A nanobody against a TetR family regulator from Lysinibacillus

The target, a Lysinibacillus transcriptional regulator of the TetR family, possibly one domain of it: MEASMKKKEEERKKQIMKAAFDAVSKLGYDNVTLQDIANHANVSKGVVHYYFTSKQNILLELLESTTNKIYSFEIKEIAKYETAIEKLHAYLNAVFVSPQDNKKFYRVYLDFLAQANGNEAYKKINLKFYENCWGIGQEIIKLGQHEGVFCQDMDSLASAKMMRAMIDGSLIQWLTDDLKEQHQYYKETCLNSILKLLKT

The starting nanobody: QVQLVETGGGLVQPGGSLRLSCTASGFSSTNRAMTWYRQAPGKQRELVAVILLDNDDTNYTDSVRGRFTISRDNTKNMVYLQMNSLKPEDTAVYYCNVFLSASWGQGTQVTVSS

This is the structural model for those sequences.
């Protein structure tokens, strides 16, 4: 009975955060109001305030939730495979999941980064997101070094950080390269460049 | 260094059940998933199940979905694989692993035969 009420409350929070994600990706963070979020969620502004104290609070919880979901999805996809090279392919496929999902995410994420200057709560969430990504990359690299397929004298953490930088840079450039069919090109080019970096 | 100990394997008849256990130690605070793999004679090791340690979300390979359940003890670094409705094609050495660890335990043999 208490579990059923908590489940309904969690569903309502998810509904509002999904609406916030959609609204921010469409209108931009600065232009979105709590009323816009309420309208997207088909709830009153009072209901939004019941669950969240401010627009900033919604964005913080949204980014924390979204980045945790990304991490969980990546782990599940990578876990399907045994070898480092297979895991790297699965990781890149999970990151370059689709043009539609990548467009929505990077629009919101770039807004988040623009708002994070001078805000310690945003900086902490972003650092956790980076550390999760670096951890995945580092462990894939270390596994490939153990298997003898990646370069032995390479700093695995430094290389994992460069992997994430290449991925982010590729998706940011793709986002502004207004041609959907190029998403696969950016994924393939990024993956090939990472493989060359790791195999030297 | 990650250390893994699998137990609970054995010989069972088709349709039977087994519960495998895995004790893991030495993994870092960033390890957030545990997995079960299996390796049948002459085959490559394959994923069976995964559990995320922060929220207990699970996933399974299609051939075991609905028959196997991965779970863990929240108070311990222990992971379980409950295997029901076992089939001869489930015969394999079963391994647990901490997400992306290069270290493997000895595994535990599961044999399903009439």

The site is mostly helical, covering the target's Y71 to K87 stretch and a second stretch around E139 and H146. At the start, the nanobody's F99 lies against target I75 and I78, and its L100 against K87, E139 and I140. Framework Y37 hydrogen bonds to the target backbone, while R45 and D57 form salt bridges with target E82 and K76.

All structures and binding effects here are inferred by computation, not observed. Residues are numbered sequentially along each chain, without an antibody numbering scheme, and edits are always to the nanobody.

What does T30F + A33Y do to the starting design? It brings a predicted loss. In CDR1, T30 had no stable contact and A33 only grazed target I75. With two aromatic rings in their place, the candidate cannot be positioned reliably. Crowding is possible, but no contacts are available to show it.

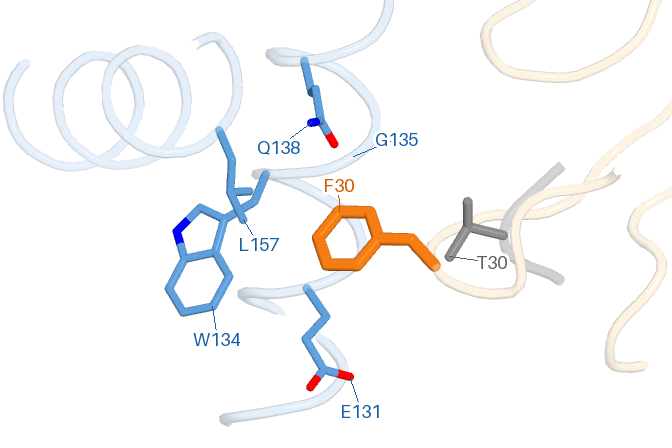
T30F near target E131, W134 and G135, with the old side chain gray, the new one orange and target residues blue. Only one of the repeated predictions is pictured each time, with dashes for its possible hydrogen bonds; the text goes by what most predictions agree on, which may be fewer bonds.

How does F99P + A102P fare? Predicted binding is reduced. In CDR3, F99 covered target I75 and I78, and A102 touched H146. The candidate's placement is uncertain. Proline restricts the backbone, and at 99 it also removes a broad hydrophobic surface, so either effect could matter.

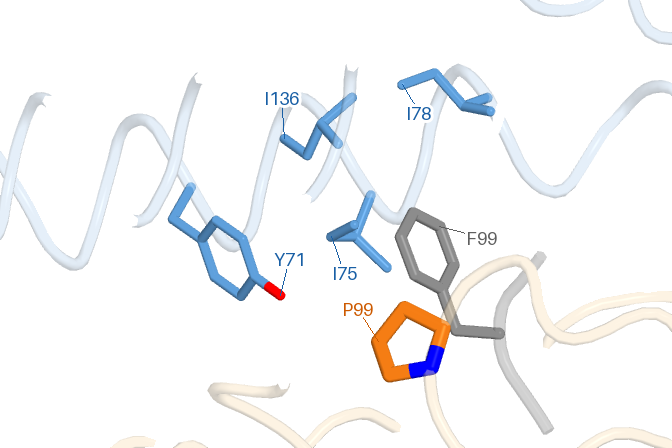
F99P beside target Y71, I75, I78 and I136.

What follows from L52V + A102P? The result is a large predicted gain. In CDR2, L52 touched target S72, I75 and K76, whereas the shorter valine touches only I75. P102 keeps the H146 contact. Nanobody R32 now reaches target G135, and V50 reaches K76. A smaller side chain may let the surfaces settle closer, and proline may steady CDR3, though their shares cannot be separated. Both edits enter the running best.

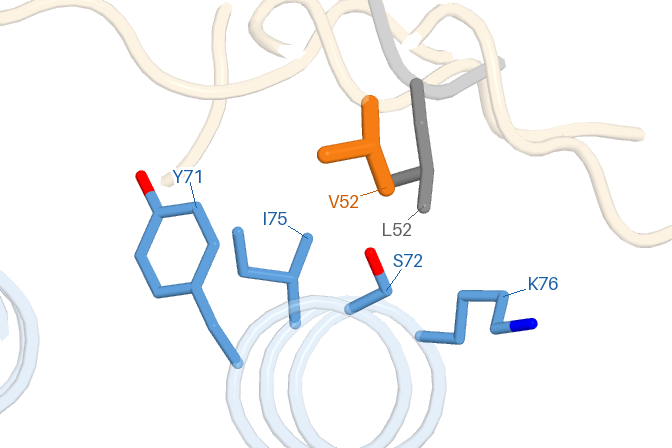
L52V among target Y71, S72, I75 and K76.

What happens with R32S + L100D? The pair is predicted to be severely damaging. R32 in CDR1 hydrogen bonded to target Y71 and N132, while L100 rested against K87, E139 and I140. No dependable arrangement emerges for the candidate. Serine lacks arginine's reach, and aspartate would put a negative charge beside the target's acidic E139 and nonpolar I140.

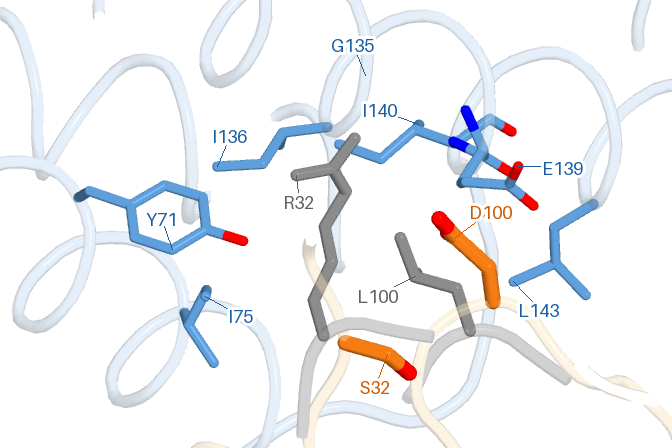
R32S + L100D laid onto the earlier pose, with target Y71, G135, E139 and I140.

Does R32Y + D54E change the picture? Predicted binding is essentially unchanged, so the running best stays. Y32 gives up arginine's hydrogen bonds but lies against target Y71, I75 and G135, bonding to the G135 backbone. In CDR2, D54 only brushed Y71, while the longer E54 rests on it and forms a salt bridge with target K128. The new interactions may simply offset the old.

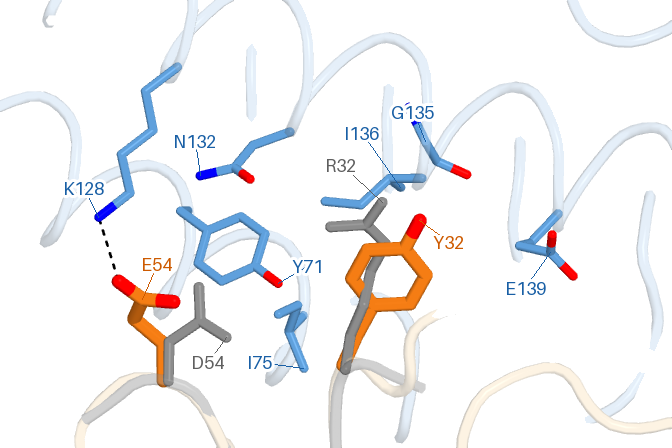
R32Y + D54E with target Y71, I75, K128 and G135.

What about D54E + F99Y? These edits are predicted to be tolerated, with no advantage, and are not kept. E54 again pairs with target K128, and Y99 covers I75 and I78 as phenylalanine did. That salt bridge has now appeared twice without a net benefit, perhaps because water competes well for exposed charges.

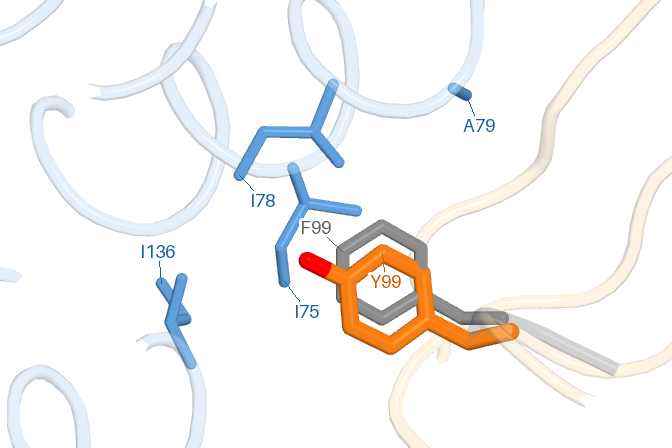
F99Y beside target I75, I78, A79 and I136.

Where does R32F + V52Y land? It comes out far behind in the prediction, with its position on the target unresolved. Phenylalanine cannot make R32's hydrogen bonds, and tyrosine is much larger than the valine touching target I75. Since a ring at 32 was accepted earlier, bulk at 52 is a reasonable suspect, although the missing hydroxyl at 32 could also count.

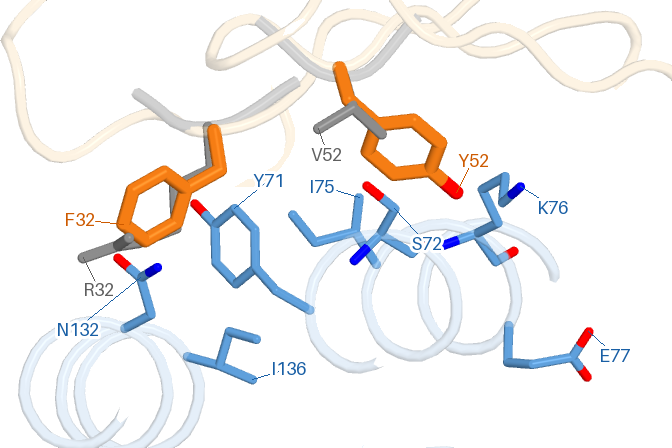
R32F + V52Y laid onto the earlier pose, with target Y71, S72, I75 and K76.

What is the effect of T30N + P102R? It is a predicted loss. Position 30 makes no lasting contact before or after. R102 keeps proline's contact with target H146 and adds L143, so the contacts do not explain the result. Giving up proline's rigidity is one possible cost.

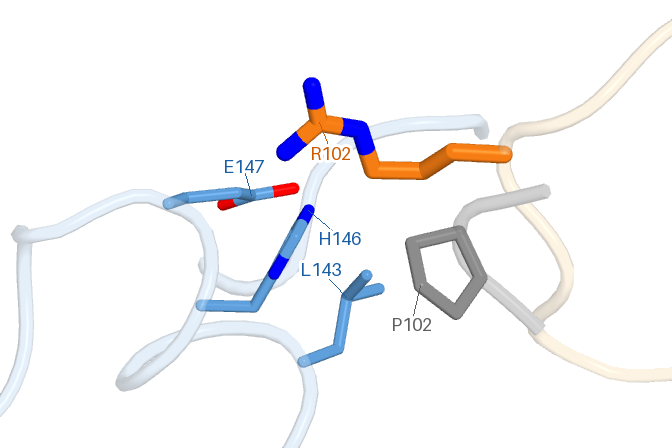
P102R near target L143, H146 and E147.

How does T58I + N59T in CDR2 compare? It comes out level in the prediction and is not carried forward. I58 loses threonine's faint contact with target K76, while T59 touches that lysine as asparagine did. Nanobody D54 gains a hydrogen bond to target Y71, and V50 loses A79, small changes that may cancel.

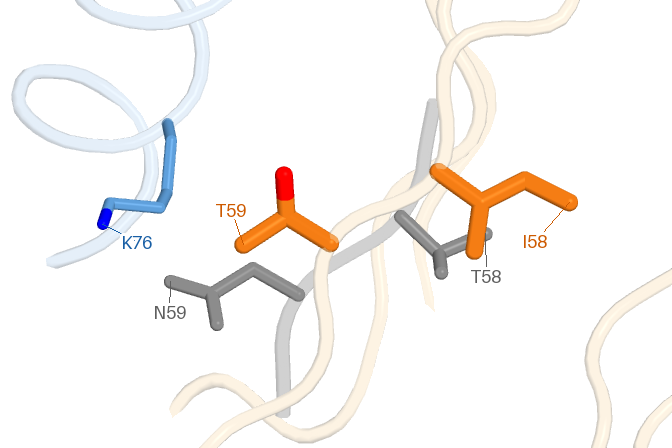
T58I + N59T beside target K76.

What comes of T30K + V52H? Predicted binding is sharply reduced, and the model finds no trustworthy placement. Lysine adds charge where threonine had no regular partner, and histidine puts a polar ring where valine met target I75. This fits a need for something compact and nonpolar at 52, without clearing T30K.

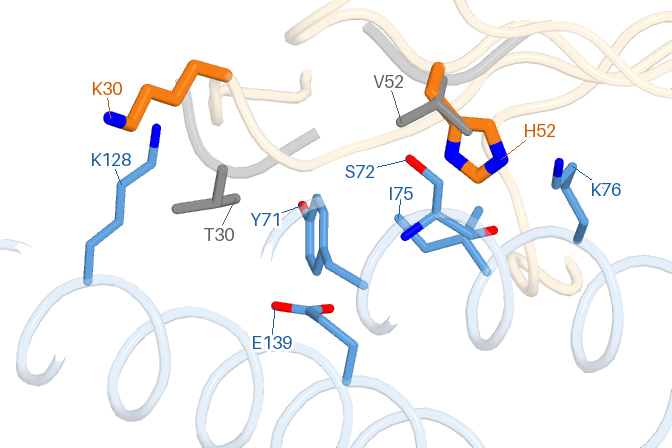
T30K + V52H laid onto the earlier pose, with target S72, I75, K76 and E139.

What does T58D + P102L bring? It brings a large predicted loss. D58 loses the light touch on target K76, and L102 meets L143 instead of H146. The nanobody shifts, costing R32 its hydrogen bond to target Y71 and its G135 contact, and breaking the salt bridge from R45 to target E82. A looser CDR3 or the new charge could be responsible for these distant effects.

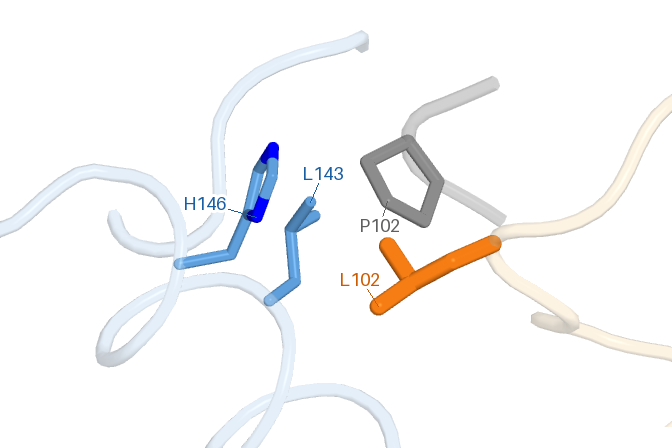
P102L beside target L143 and H146.

How does the interface respond to R32Q + F99N? The edits are predicted to be highly damaging. Q32 keeps only a trace of arginine's contact with target Y71, and N99 leaves I75 and I78 to hydrogen bond with Y71. The nanobody moves, making some new contacts but losing Y37's bond to the target A79 backbone and R45's salt bridge. A small amide probably substitutes poorly for hydrophobic cover over two isoleucines.

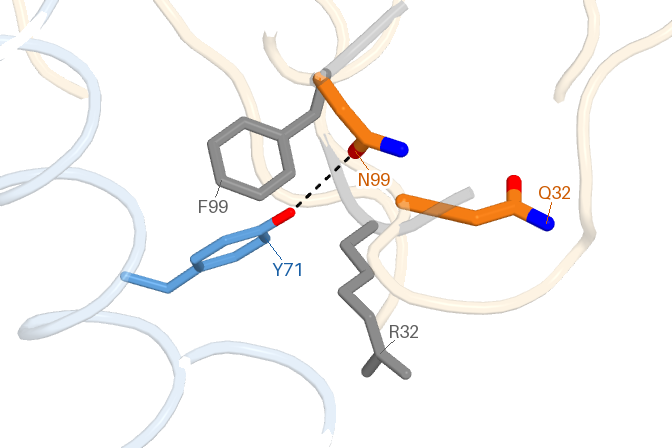
R32Q + F99N near target Y71, with the old nanobody laid onto the new pose.

What does D54L + F99L do? Predicted binding is improved. Where aspartate skimmed target Y71, L54 lies against both Y71 and N68. L99 touches target I75 and A79 in place of I75 and I78, and nanobody R32 gains I75. Leucine may suit the Y71 ring better than an acid does, and may fit the helix more closely at 99, but neither edit is tested alone. Both join the running best.

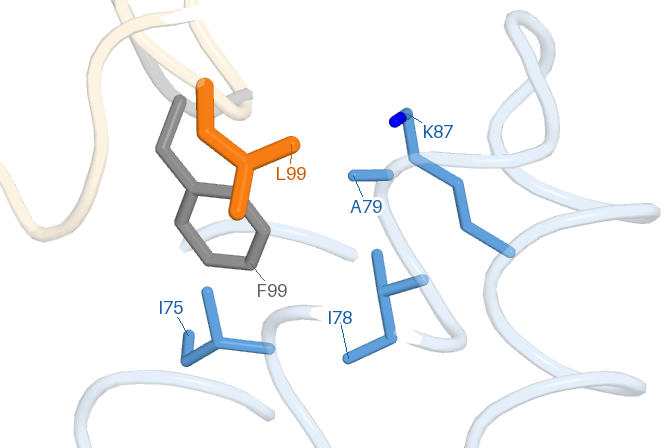
F99L among target I75, I78, A79 and K87.

How does V52T + P102Y turn out? It falls far behind in the prediction. In the running best, V52 now touches target S72, I75 and K76, and threonine keeps only the first two. Y102 adds target L143 to H146. Threonine is close to valine in shape, so its polarity may be the cost, though this is also another loss that involves replacing P102.

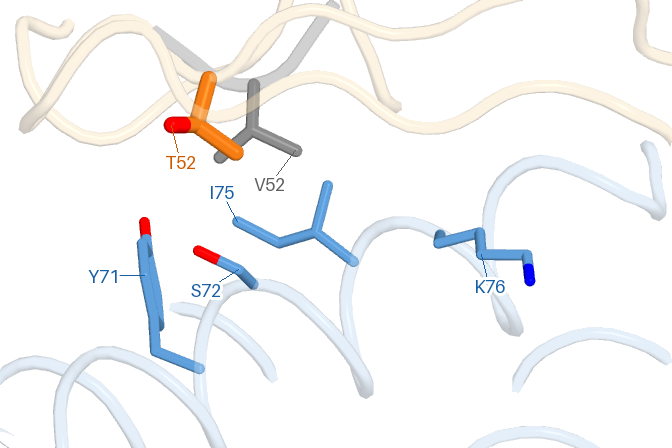
V52T among target Y71, S72, I75 and K76.

What is the outcome of A33F + L99Y? It is a large predicted loss. F33 presses against target I75, which alanine hardly reached, and nanobody R32 loses that contact. Y99 leaves target I75 and A79 for E139 and hydrogen bonds to the G135 and I136 backbone. Tyrosine at 99 was tolerated earlier alongside A33, so the new ring at 33 may be displacing its neighbors.

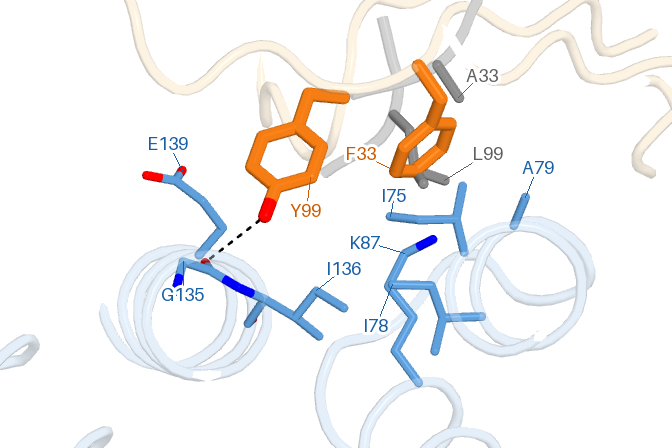
A33F + L99Y with target I75, A79, G135, I136 and E139.

What difference does L53T + L100F make? The pair is predicted to be advantageous. Position 53 in CDR2 has no consistent target contact in either form. F100 keeps leucine's contacts with target K87, E139 and I140 and adds I78 and I136, while nanobody S29 gains a hydrogen bond to E139. The ring plausibly fills this largely hydrophobic recess better, although an indirect effect of T53 remains possible. Both edits pass into the running best.

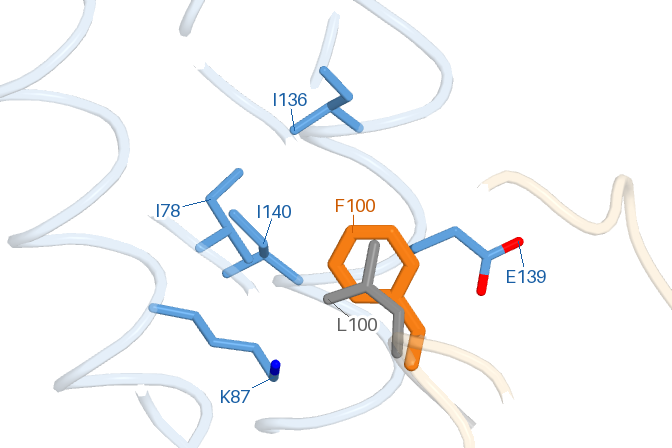
L100F among target I78, K87, I136, E139 and I140.

What happens with L54W + F100W? Predicted binding is reduced. Each tryptophan touches the same target residues as its predecessor, so the added bulk finds no new partners. Meanwhile the nanobody loses S29's bond to target E139, R32's contact with G135 and V52's with S72. One or both rings may hold the surfaces apart.

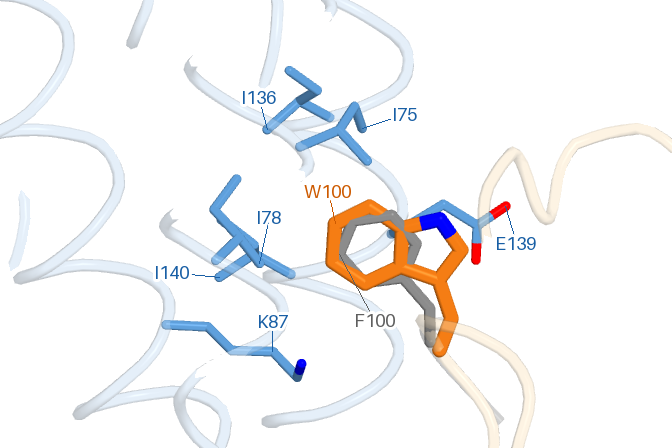
F100W among target I75, I78, K87, I136 and I140.

The best design overall carries L52V + L53T + D54L + F99L + L100F + A102P. It has a confidently modeled interface and comes out far ahead of the start in the prediction.

Its sequence: QVQLVETGGGLVQPGGSLRLSCTASGFSSTNRAMTWYRQAPGKQRELVAVIVTLNDDTNYTDSVRGRFTISRDNTKNMVYLQMNSLKPEDTAVYYCNVLFSPSWGQGTQVTVSS

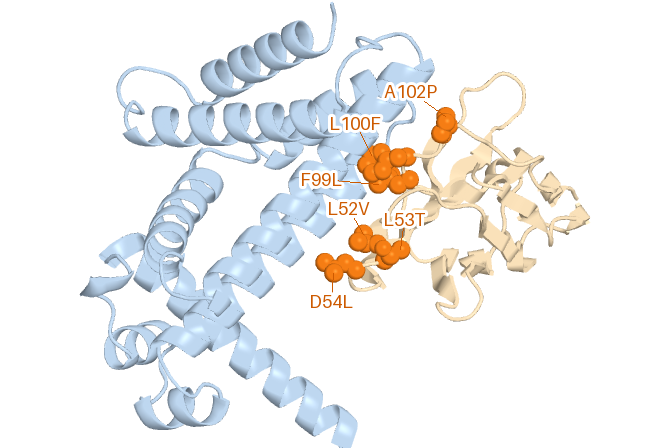
The final complex, with the target pale blue, the nanobody pale orange and side chains that differ from the start as orange spheres.

For this target, the predictions favor nonpolar side chains of well-matched size. Valine at nanobody position 52 lies against target S72, I75 and K76, and leucine at 54 against N68 and Y71. Leucine at 99 covers I75, I78 and A79, while phenylalanine at 100 sits among I78, K87, I136, E139 and I140. Proline is preferred at 102, beside L143 and H146.

Around that core, the predictions favor a large hydrogen-bonding side chain at 32, arginine or possibly tyrosine, near target Y71 and G135. The best model also has hydrogen bonds from S29 to target E139 and from Y37 to the A79 backbone, salt bridges from R45 to E82 and D57 to K76, and framework contacts through L47 and W104.

The predictions argue against aromatics at 33, rings or polar groups at 52, proline or asparagine at 99, aspartate at 100, tryptophans at 54 and 100 together, and replacing P102. Because every candidate changes two residues, each single-position preference remains an inference.